# Minibinder design against a Listeria aquatica rRNA methyltransferase

The target is an rRNA (guanine-N1-)-methyltransferase from Listeria aquatica, possibly just one domain of it. The site is a largely hydrophobic stretch of β-sheet with neighboring helices and loops. The 63-residue binder starts with two helices resting on the site and a strand between them that pairs with the target's sheet.

Target sequence: MAFGFDLAKEGIRQAARDFSGITWGVADLANCPLQTGRVDVILNMLSPASYDEFSRLLSREGLLIKVIPEADYLQELRRFFYQDERQTYSNEAVANRFYEHFDVVYEKRITKQKTLQKDEQMDLLAMTPLGFQIPVEKKEAFLENGSDQITLDHRIIVGKKKAEA

Starting binder: MRRYLRILKLFLEFAPFLNGDDDEDKTVLFIFNRYLYEVEVEVVVDALARLVKNGRFPRRRRR

Co-folded model of the target and the binder:
Amino acid sequence: MAFGFDLAKEGIRQAARDFSGITWGVADLANCPLQTGRVDVILNMLSPASYDEFSRLLSREGLLIKVIPEADYLQELRRFFYQDERQTYSNEAVANRFYEHFDVVYEKRITKQKTLQKDEQMDLLAMTPLGFQIPVEKKEAFLENGSDQITLDHRIIVGKKKAEA
Amino acid sequence: MRRYLRILKLFLEFAPFLNGDDDEDKTVLFIFNRYLYEVEVEVVVDALARLVKNGRFPRRRRR
Repeated sequence: MAFGFDLAKEGIRQAARDFSGITWGVADLANCPLQTGRVDVILNMLSPASYDEFSRLLSREGLLIKVIPEADYLQELRRFFYQDERQTYSNEAVANRFYEHFDVVYEKRITKQKTLQKDEQMDLLAMTPLGFQIPVEKKEAFLENGSDQITLDHRIIVGKKKAEA
Repeated sequence: MRRYLRILKLFLEFAPFLNGDDDEDKTVLFIFNRYLYEVEVEVVVDALARLVKNGRFPRRRRR
């Protein structure tokens, strides 16, 4: 939660000045002390979800925008580091949890491949959870011998609260 | 630190498209993993902006 949070406040002040009437909050889910029904849009990006809490926070007409990985997300890294079932990924369980709690009003898969310079590859390995458990020697081997292209494969799911029964 | 500022700037540029043309005060909550790679943010923000620009983004009802 503490990543750049003070700096986030400074950025929000600049945006508020430019776009009056819009209040931004940046929070880890574990530290969200907002009142019920006060949020108009939740943008949940590559982060765990608490759907009951999201339903509480959202206004009646509010929207949840959730971004999750798709099957080909960072496949170049997984293929390089793993020789087993960890090479593959499915978002089905995560998506089904969304569908259980929210009515989908829009859904789209976005897939893009990007060629990275060496410094960008180093940043990716340092930042992605895929890299946290990989020995330093294997990371160095990837920088030397692995793909300079990565696949960014995402699904954007937009939902509204279910109607009360 | 500089990475986080760029990510926040990208999301702040996207904010006006979420609320439509209404001047009503809106609250937008951004929840993301602190390990978020900024190239991912750029791709997603660009895709969302295109959806809004093309009139395909569902918006909450206006007052």

All structures and binding changes here come from a prediction model, not from experiments. Each variant is made from and compared with the parent sequence, the best design up to that point. Edits always refer to the binder.

## I31V/E40P

Binder strand residue I31 packs on target L29 and F54, while E40, in the second helix, hydrogen-bonds to target Y73 and H154. The variant ranks worse and is dropped. The model cannot place it reliably. Valine shortens a hydrophobic contact, and proline removes the bonding carboxylate and may distort the helix, so either could be responsible.

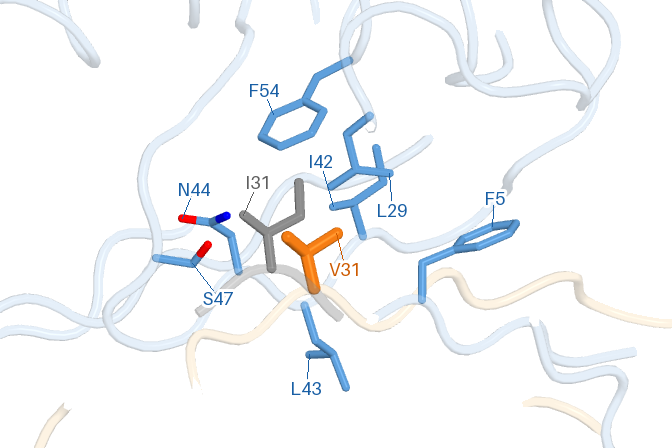
I31V near target L29, I42 and F54, with the old side chain in gray, the new one in orange and target residues in blue. Throughout, dashed lines are the polar contacts of just the one model drawn; the text follows the consensus of the predictions, so the two can differ.

## L29V/F57I

In the binder, strand residue L29 rests on target G25 and I42, and loop residue F57 on target I65. Predicted affinity increases, making this the parent sequence. V29 keeps its backbone pairing and now meets target F5 and V39, while I57 adds target V158. Both β-branched side chains may fit the sheet well, but their contributions are not separated.

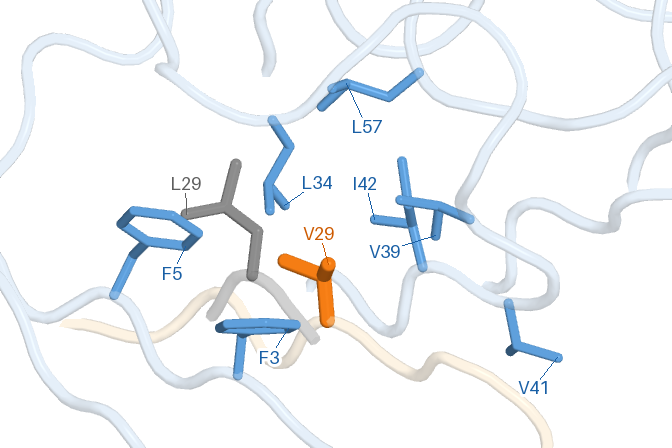
L29V among target F3, F5, V39 and I42.

## V45A/R56T

Binder V45 grazes target M45, and binder R56 lies against target Y106. Computed binding goes down, so neither edit is kept. A45 has no consistent contact, and T56 still meets the tyrosine. Smaller side chains may cover less surface, though the contacts hardly explain the loss.

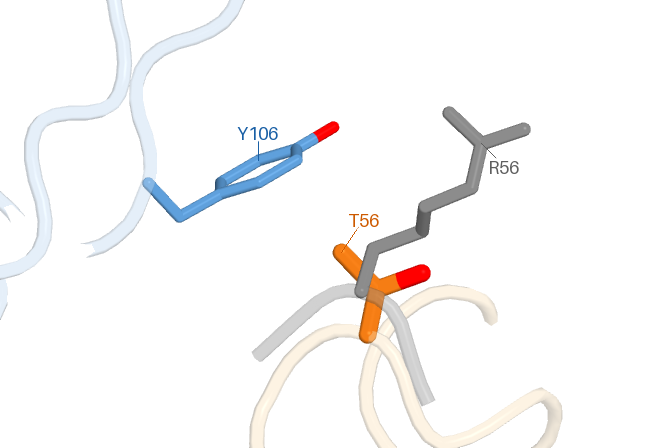
R56T beside target Y106.

## K9M/Y35V/Y37W/L48F

Binder K9 touches target F19, and Y35 touches target M127. Binder Y37 bonds to the backbone of target E120 and packs on D123 and L124, while binder L48 sits on target L43 and I156. The predicted effect is strongly negative, and the parent sequence stays. No dependable complex emerges. The larger rings at 37 and 48 might crowd the interface, but no edit can be singled out.

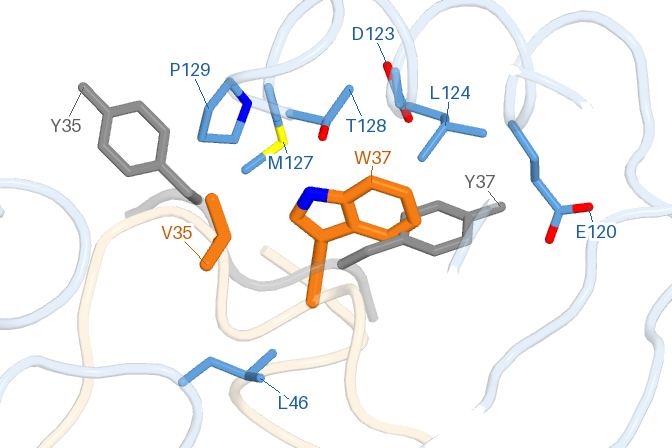
Y37W and Y35V near target E120, D123, L124 and M127.

## L51D

L51, in the binder's second helix, packs on target Y106. By the model, the variant is more likely to bind, and it becomes the parent sequence. Aspartate keeps that packing, hydrogen-bonds to the tyrosine and forms a salt bridge with target K108. This patch apparently suits an acid that can pair with its polar groups.

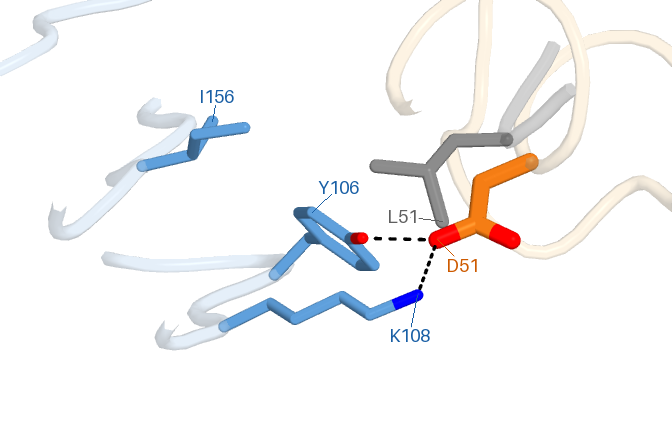
L51D with target Y106, K108 and I156.

## F32I

Binder F32, just past the strand, lightly touches target F5, D6, M45 and S47. Predicted affinity decreases, and the edit is discarded. Isoleucine is just as loosely engaged, near target V26, M45 and S47, although binder N33 gains a backbone bond to target M45. The contacts offer no clear cause.

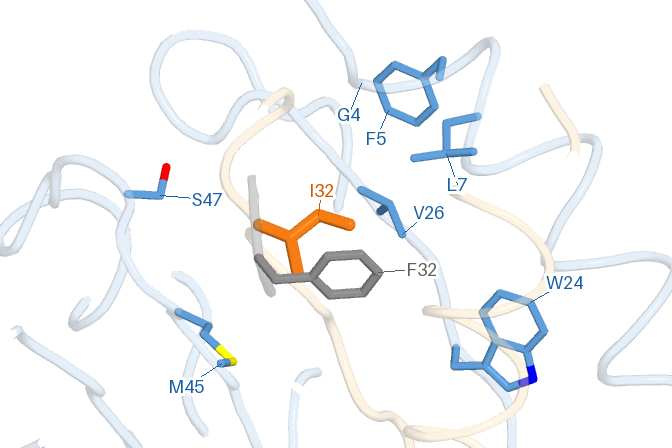
F32I near target F5, V26, M45 and S47.

## Y35G/R60P

Binder Y35 packs on target M127, P129 and F132, while R60, in the tail, has no stable partner. The variant ranks better and takes over as the parent sequence. G35 gives up most of that packing, but P60 settles on target D40, V41 and L63. Proline may anchor and stiffen the tail, or glycine may relax its loop.

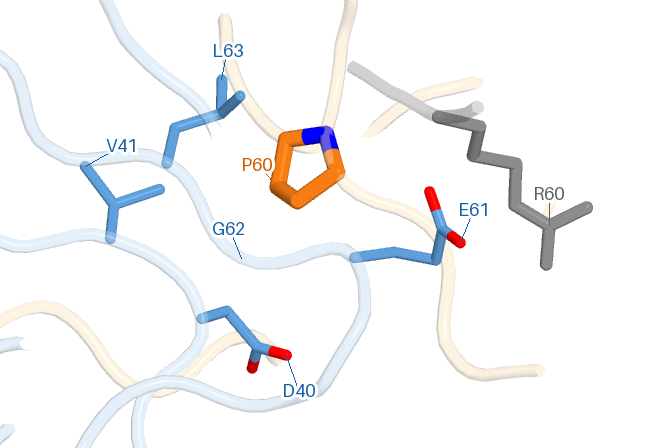
R60P near target D40, V41 and L63, with the old binder superimposed on the new pose.

## L8V/E24R/Y37F/R63A

Binder L8 and R63 lack persistent contacts, E24 brushes target G21, and Y37 packs on target E120 and L124. Computed binding goes up, and all four edits carry forward. V8 meets target W24 and F37 adds target L116, while R24 and A63 hold no lasting contact. Extra hydrophobic packing is a plausible reason, with the credit left to the group.

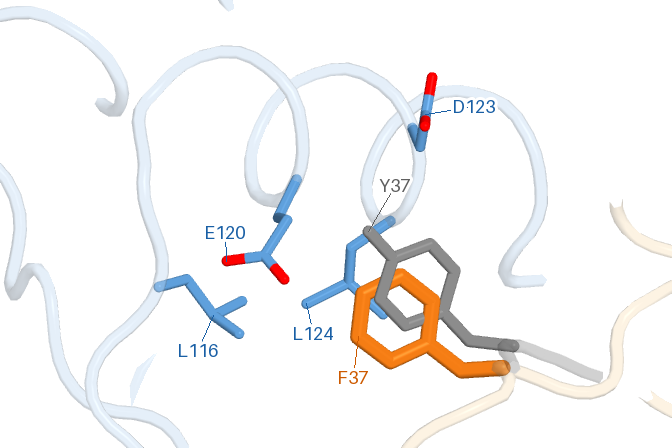
Y37F among target L116, E120, D123 and L124.

## F32I

In the current parent sequence, binder F32 packs on target D6. Predicted affinity is essentially unchanged, and the edit is not adopted. I32 only skims target F5, D6 and S47. New packing by binder F37 on target M127 and binder E40 on target M45 may compensate.

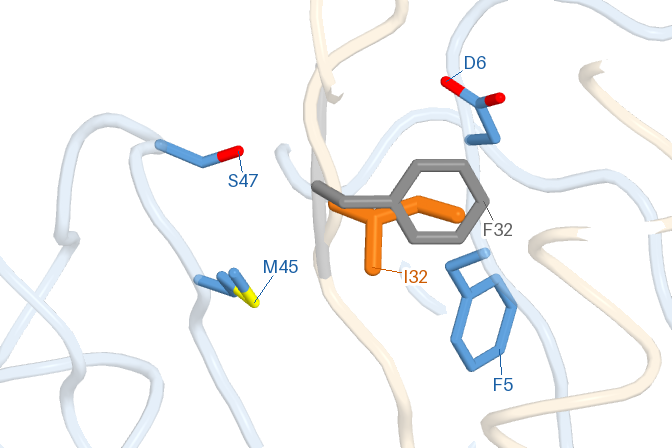
F32I beside target F5, D6, M45 and S47.

## M1L/F32T

Binder M1 grazes target G11, and binder F32 rests on target D6. The predicted effect is negative, so the parent sequence stands. L1 finds no regular partner, and T32 hydrogen-bonds to target S47 and the backbone of target F5. Those bonds may not offset the lost ring, and binder L48 also leaves target L43.

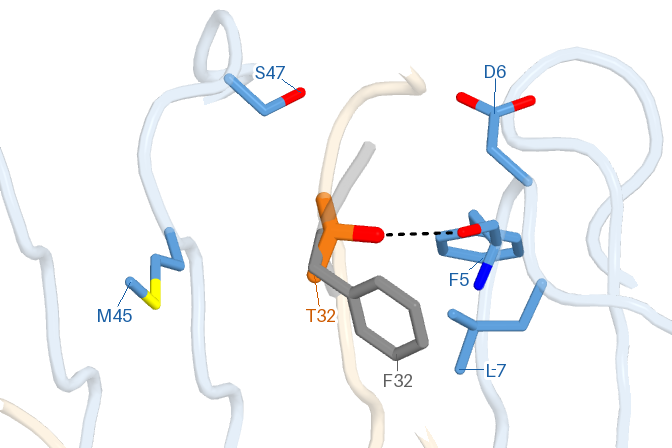
F32T near target F5, D6 and S47.

## L18Y/V29L

Binder L18, in the first helix, packs on target V41, and binder V29 on target F5 and V39. This pair ranks worse and is set aside. Y18 adds target I65, and L29 touches target F3, F5 and I42 with its backbone pairing intact. Tyrosine could be too bulky or polar here, but it is not tested alone.

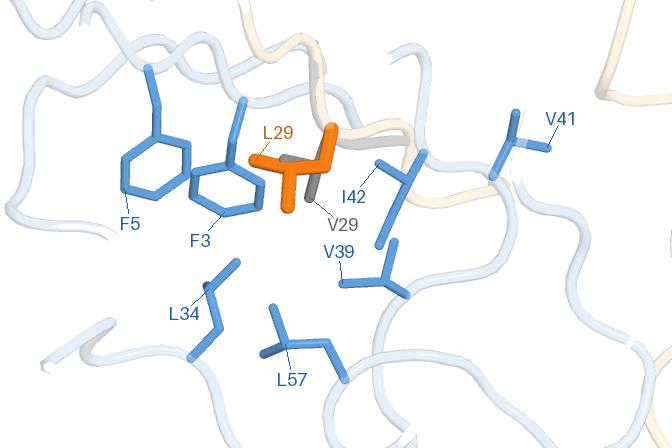
V29L among target F3, F5, V39 and I42.

## D51P

Binder D51 hydrogen-bonds to target Y106 and pairs with target K108. Computed binding drops sharply, and aspartate stays. Proline still touches the tyrosine but makes neither polar interaction. Their loss, probably compounded by strain in the helix, fits the earlier gain from L51D.

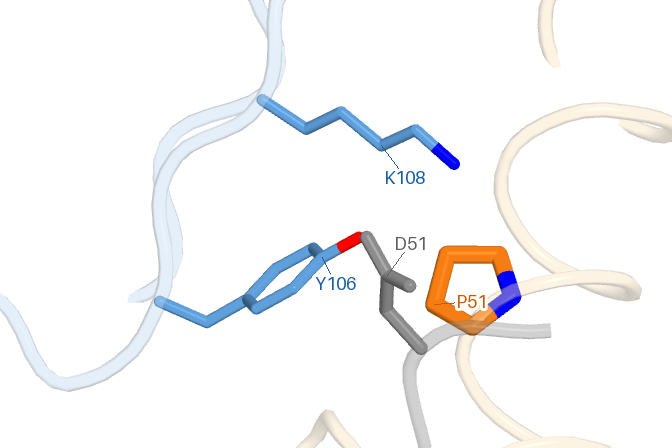
D51P next to target Y106 and K108.

## L36F/L48I

Binder L36 packs on target M45 and L46, and binder L48 on target L43, I65 and I156. The model finds this variant much less likely to bind, and it is dropped. F36 keeps the same partners, but I48 no longer reaches target L43, and binder V41 loses target M45. Shape seems to matter here, since both replacements are still hydrophobic.

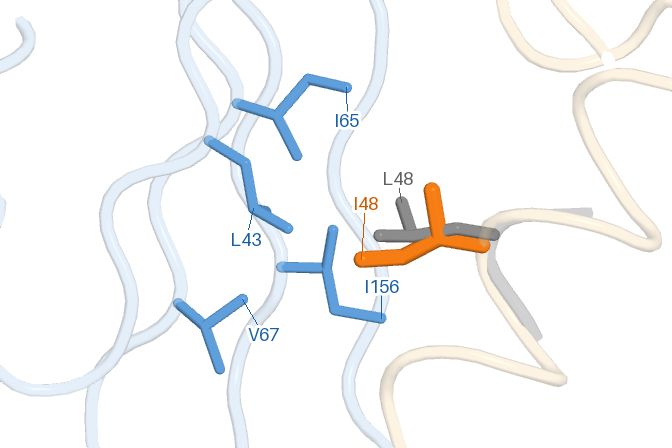
L48I among target L43, I65, V67 and I156.

## L12K/V29L

Binder L12 lies on target F19, I22 and W24, and binder V29 on target F5 and V39. The variant ranks about level with the parent sequence, which is retained. K12 stays on both aromatic residues and bonds to the backbone of target D18, while L29 trades target V39 for I42. Lysine's long carbon chain may stand in for leucine, and position 29 seems to tolerate either side chain, unless the effects cancel.

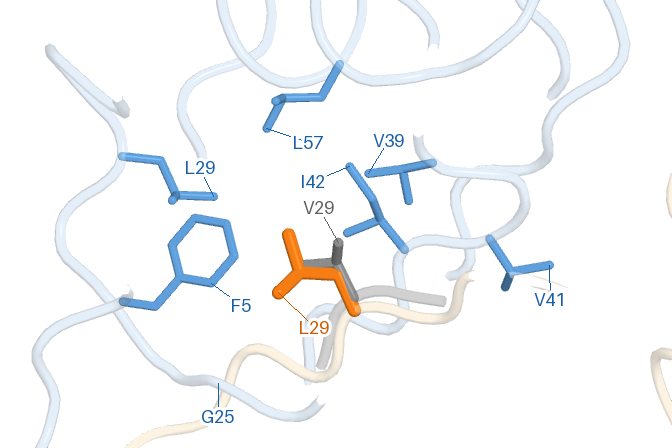
V29L near target F5, V39 and I42.

## F32Q/L48R

Binder F32 contacts target D6, and binder L48 occupies the patch formed by target L43, I65 and I156. Predicted affinity decreases steeply, so both edits are rejected. The model gives no trustworthy placement. Forcing a charge into that hydrophobic patch is a likely cause, though glutamine may contribute.

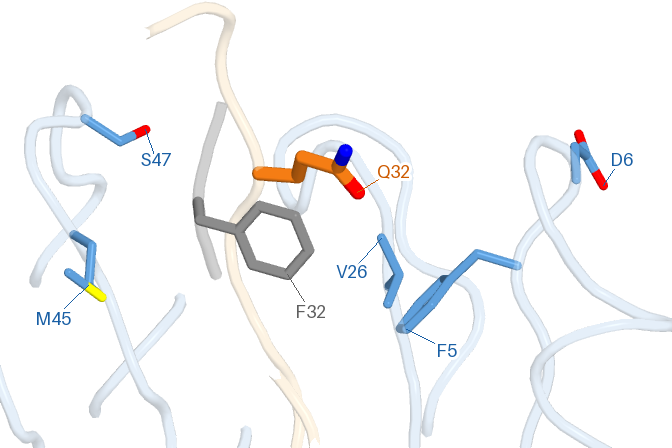
F32Q near target F5, D6, M45 and S47.

## F32E/L36V

Binder F32 packs on target D6, and binder L36 on target M45 and L46. The variant ranks far worse and is not kept. E32 has only glancing contact with target A27, M45 and S47. V36 retains its partners, but binder F11 loses target M45. Glutamate may be repelled by target D6, and valine may underfill leucine's space.

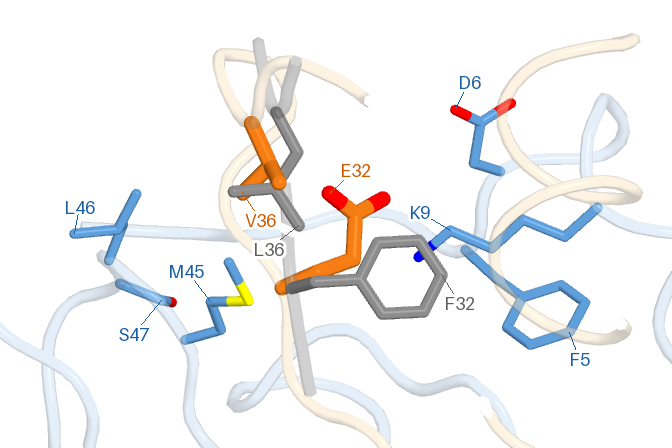
F32E and L36V near target D6, M45, L46 and S47.

## L5Q/R34S

Binder L5 rests on target Q14, and binder R34 makes slight contact with target D6. The predicted effect is positive, giving a new parent sequence. Q5 hydrogen-bonds to target D18, and the backbone of S34 bonds to target D6. Either edit may help by supplying a partner for an acidic residue at the rim.

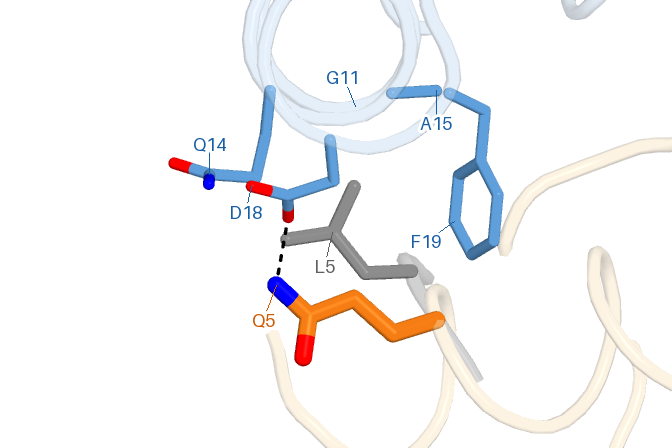
L5Q near target Q14, A15 and D18.

## V8I/F32I

Binder V8 packs on target F19 and W24, and the backbone of binder F32 now pairs with target F5. Computed binding goes down, leaving the parent sequence in place. I8 adds target A15, but I32 loses the pairing, and binder S34 loses its bond to target D6. A loosened loop could explain this, though V8I is not tested separately.

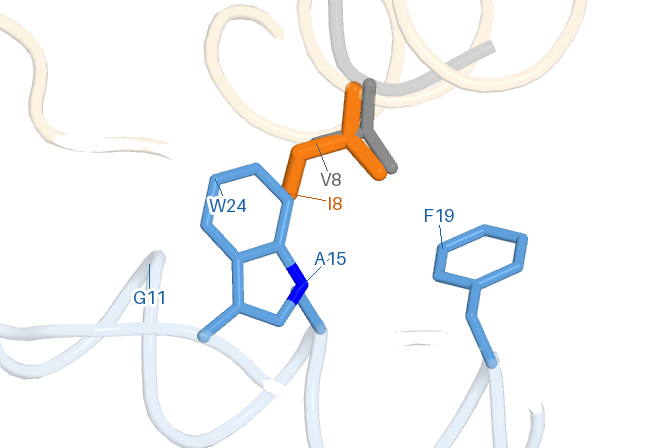
V8I among target A15, F19 and W24.

## Final design

The best design is the L5Q/R34S variant, which also carries L8V, E24R, L29V, Y35G, Y37F, L51D, F57I, R60P and R63A. It ranks far above the starting binder, and its interface is predicted with confidence.

Final binder: MRRYQRIVKLFLEFAPFLNGDDDRDKTVVFIFNSGLFEVEVEVVVDALARDVKNGRIPRPRRA

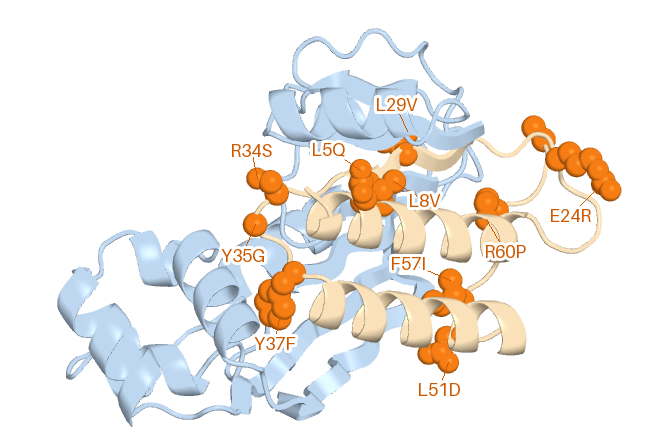
The whole final complex, with the target in pale blue, the binder in pale orange and side chains that differ from the start as orange spheres.

## What the predictions favor

The favored design runs binder residues 26–32 between two target strands, pairing by backbone with target M1–F5 and D40–M45. Hydrophobic side chains line this strand, including valine at 29 and isoleucine at 31.

Nonpolar packing surrounds it. Binder V8 and L12 cover the area around target F19, and binder F11, L36, V41 and V44 converge on target M45. Binder L48 fits against target L43, I65 and I156, F37 against target L124, I150 and L152, and P60 against target V41 and L63.

At the edges, the predictions favor matched polar groups. The clearest case, supported by single edits, is binder D51 facing target Y106 and K108. Binder E40 bonds to target Y73 and H154, and binder Q5 to target D18.

The results argue against proline at binder positions 40 and 51, and against replacing L36 or L48. Every variant altering either leucine ranks far worse, although always with other edits present. No variant replacing binder F32 improves predicted binding, despite its modest side-chain contacts.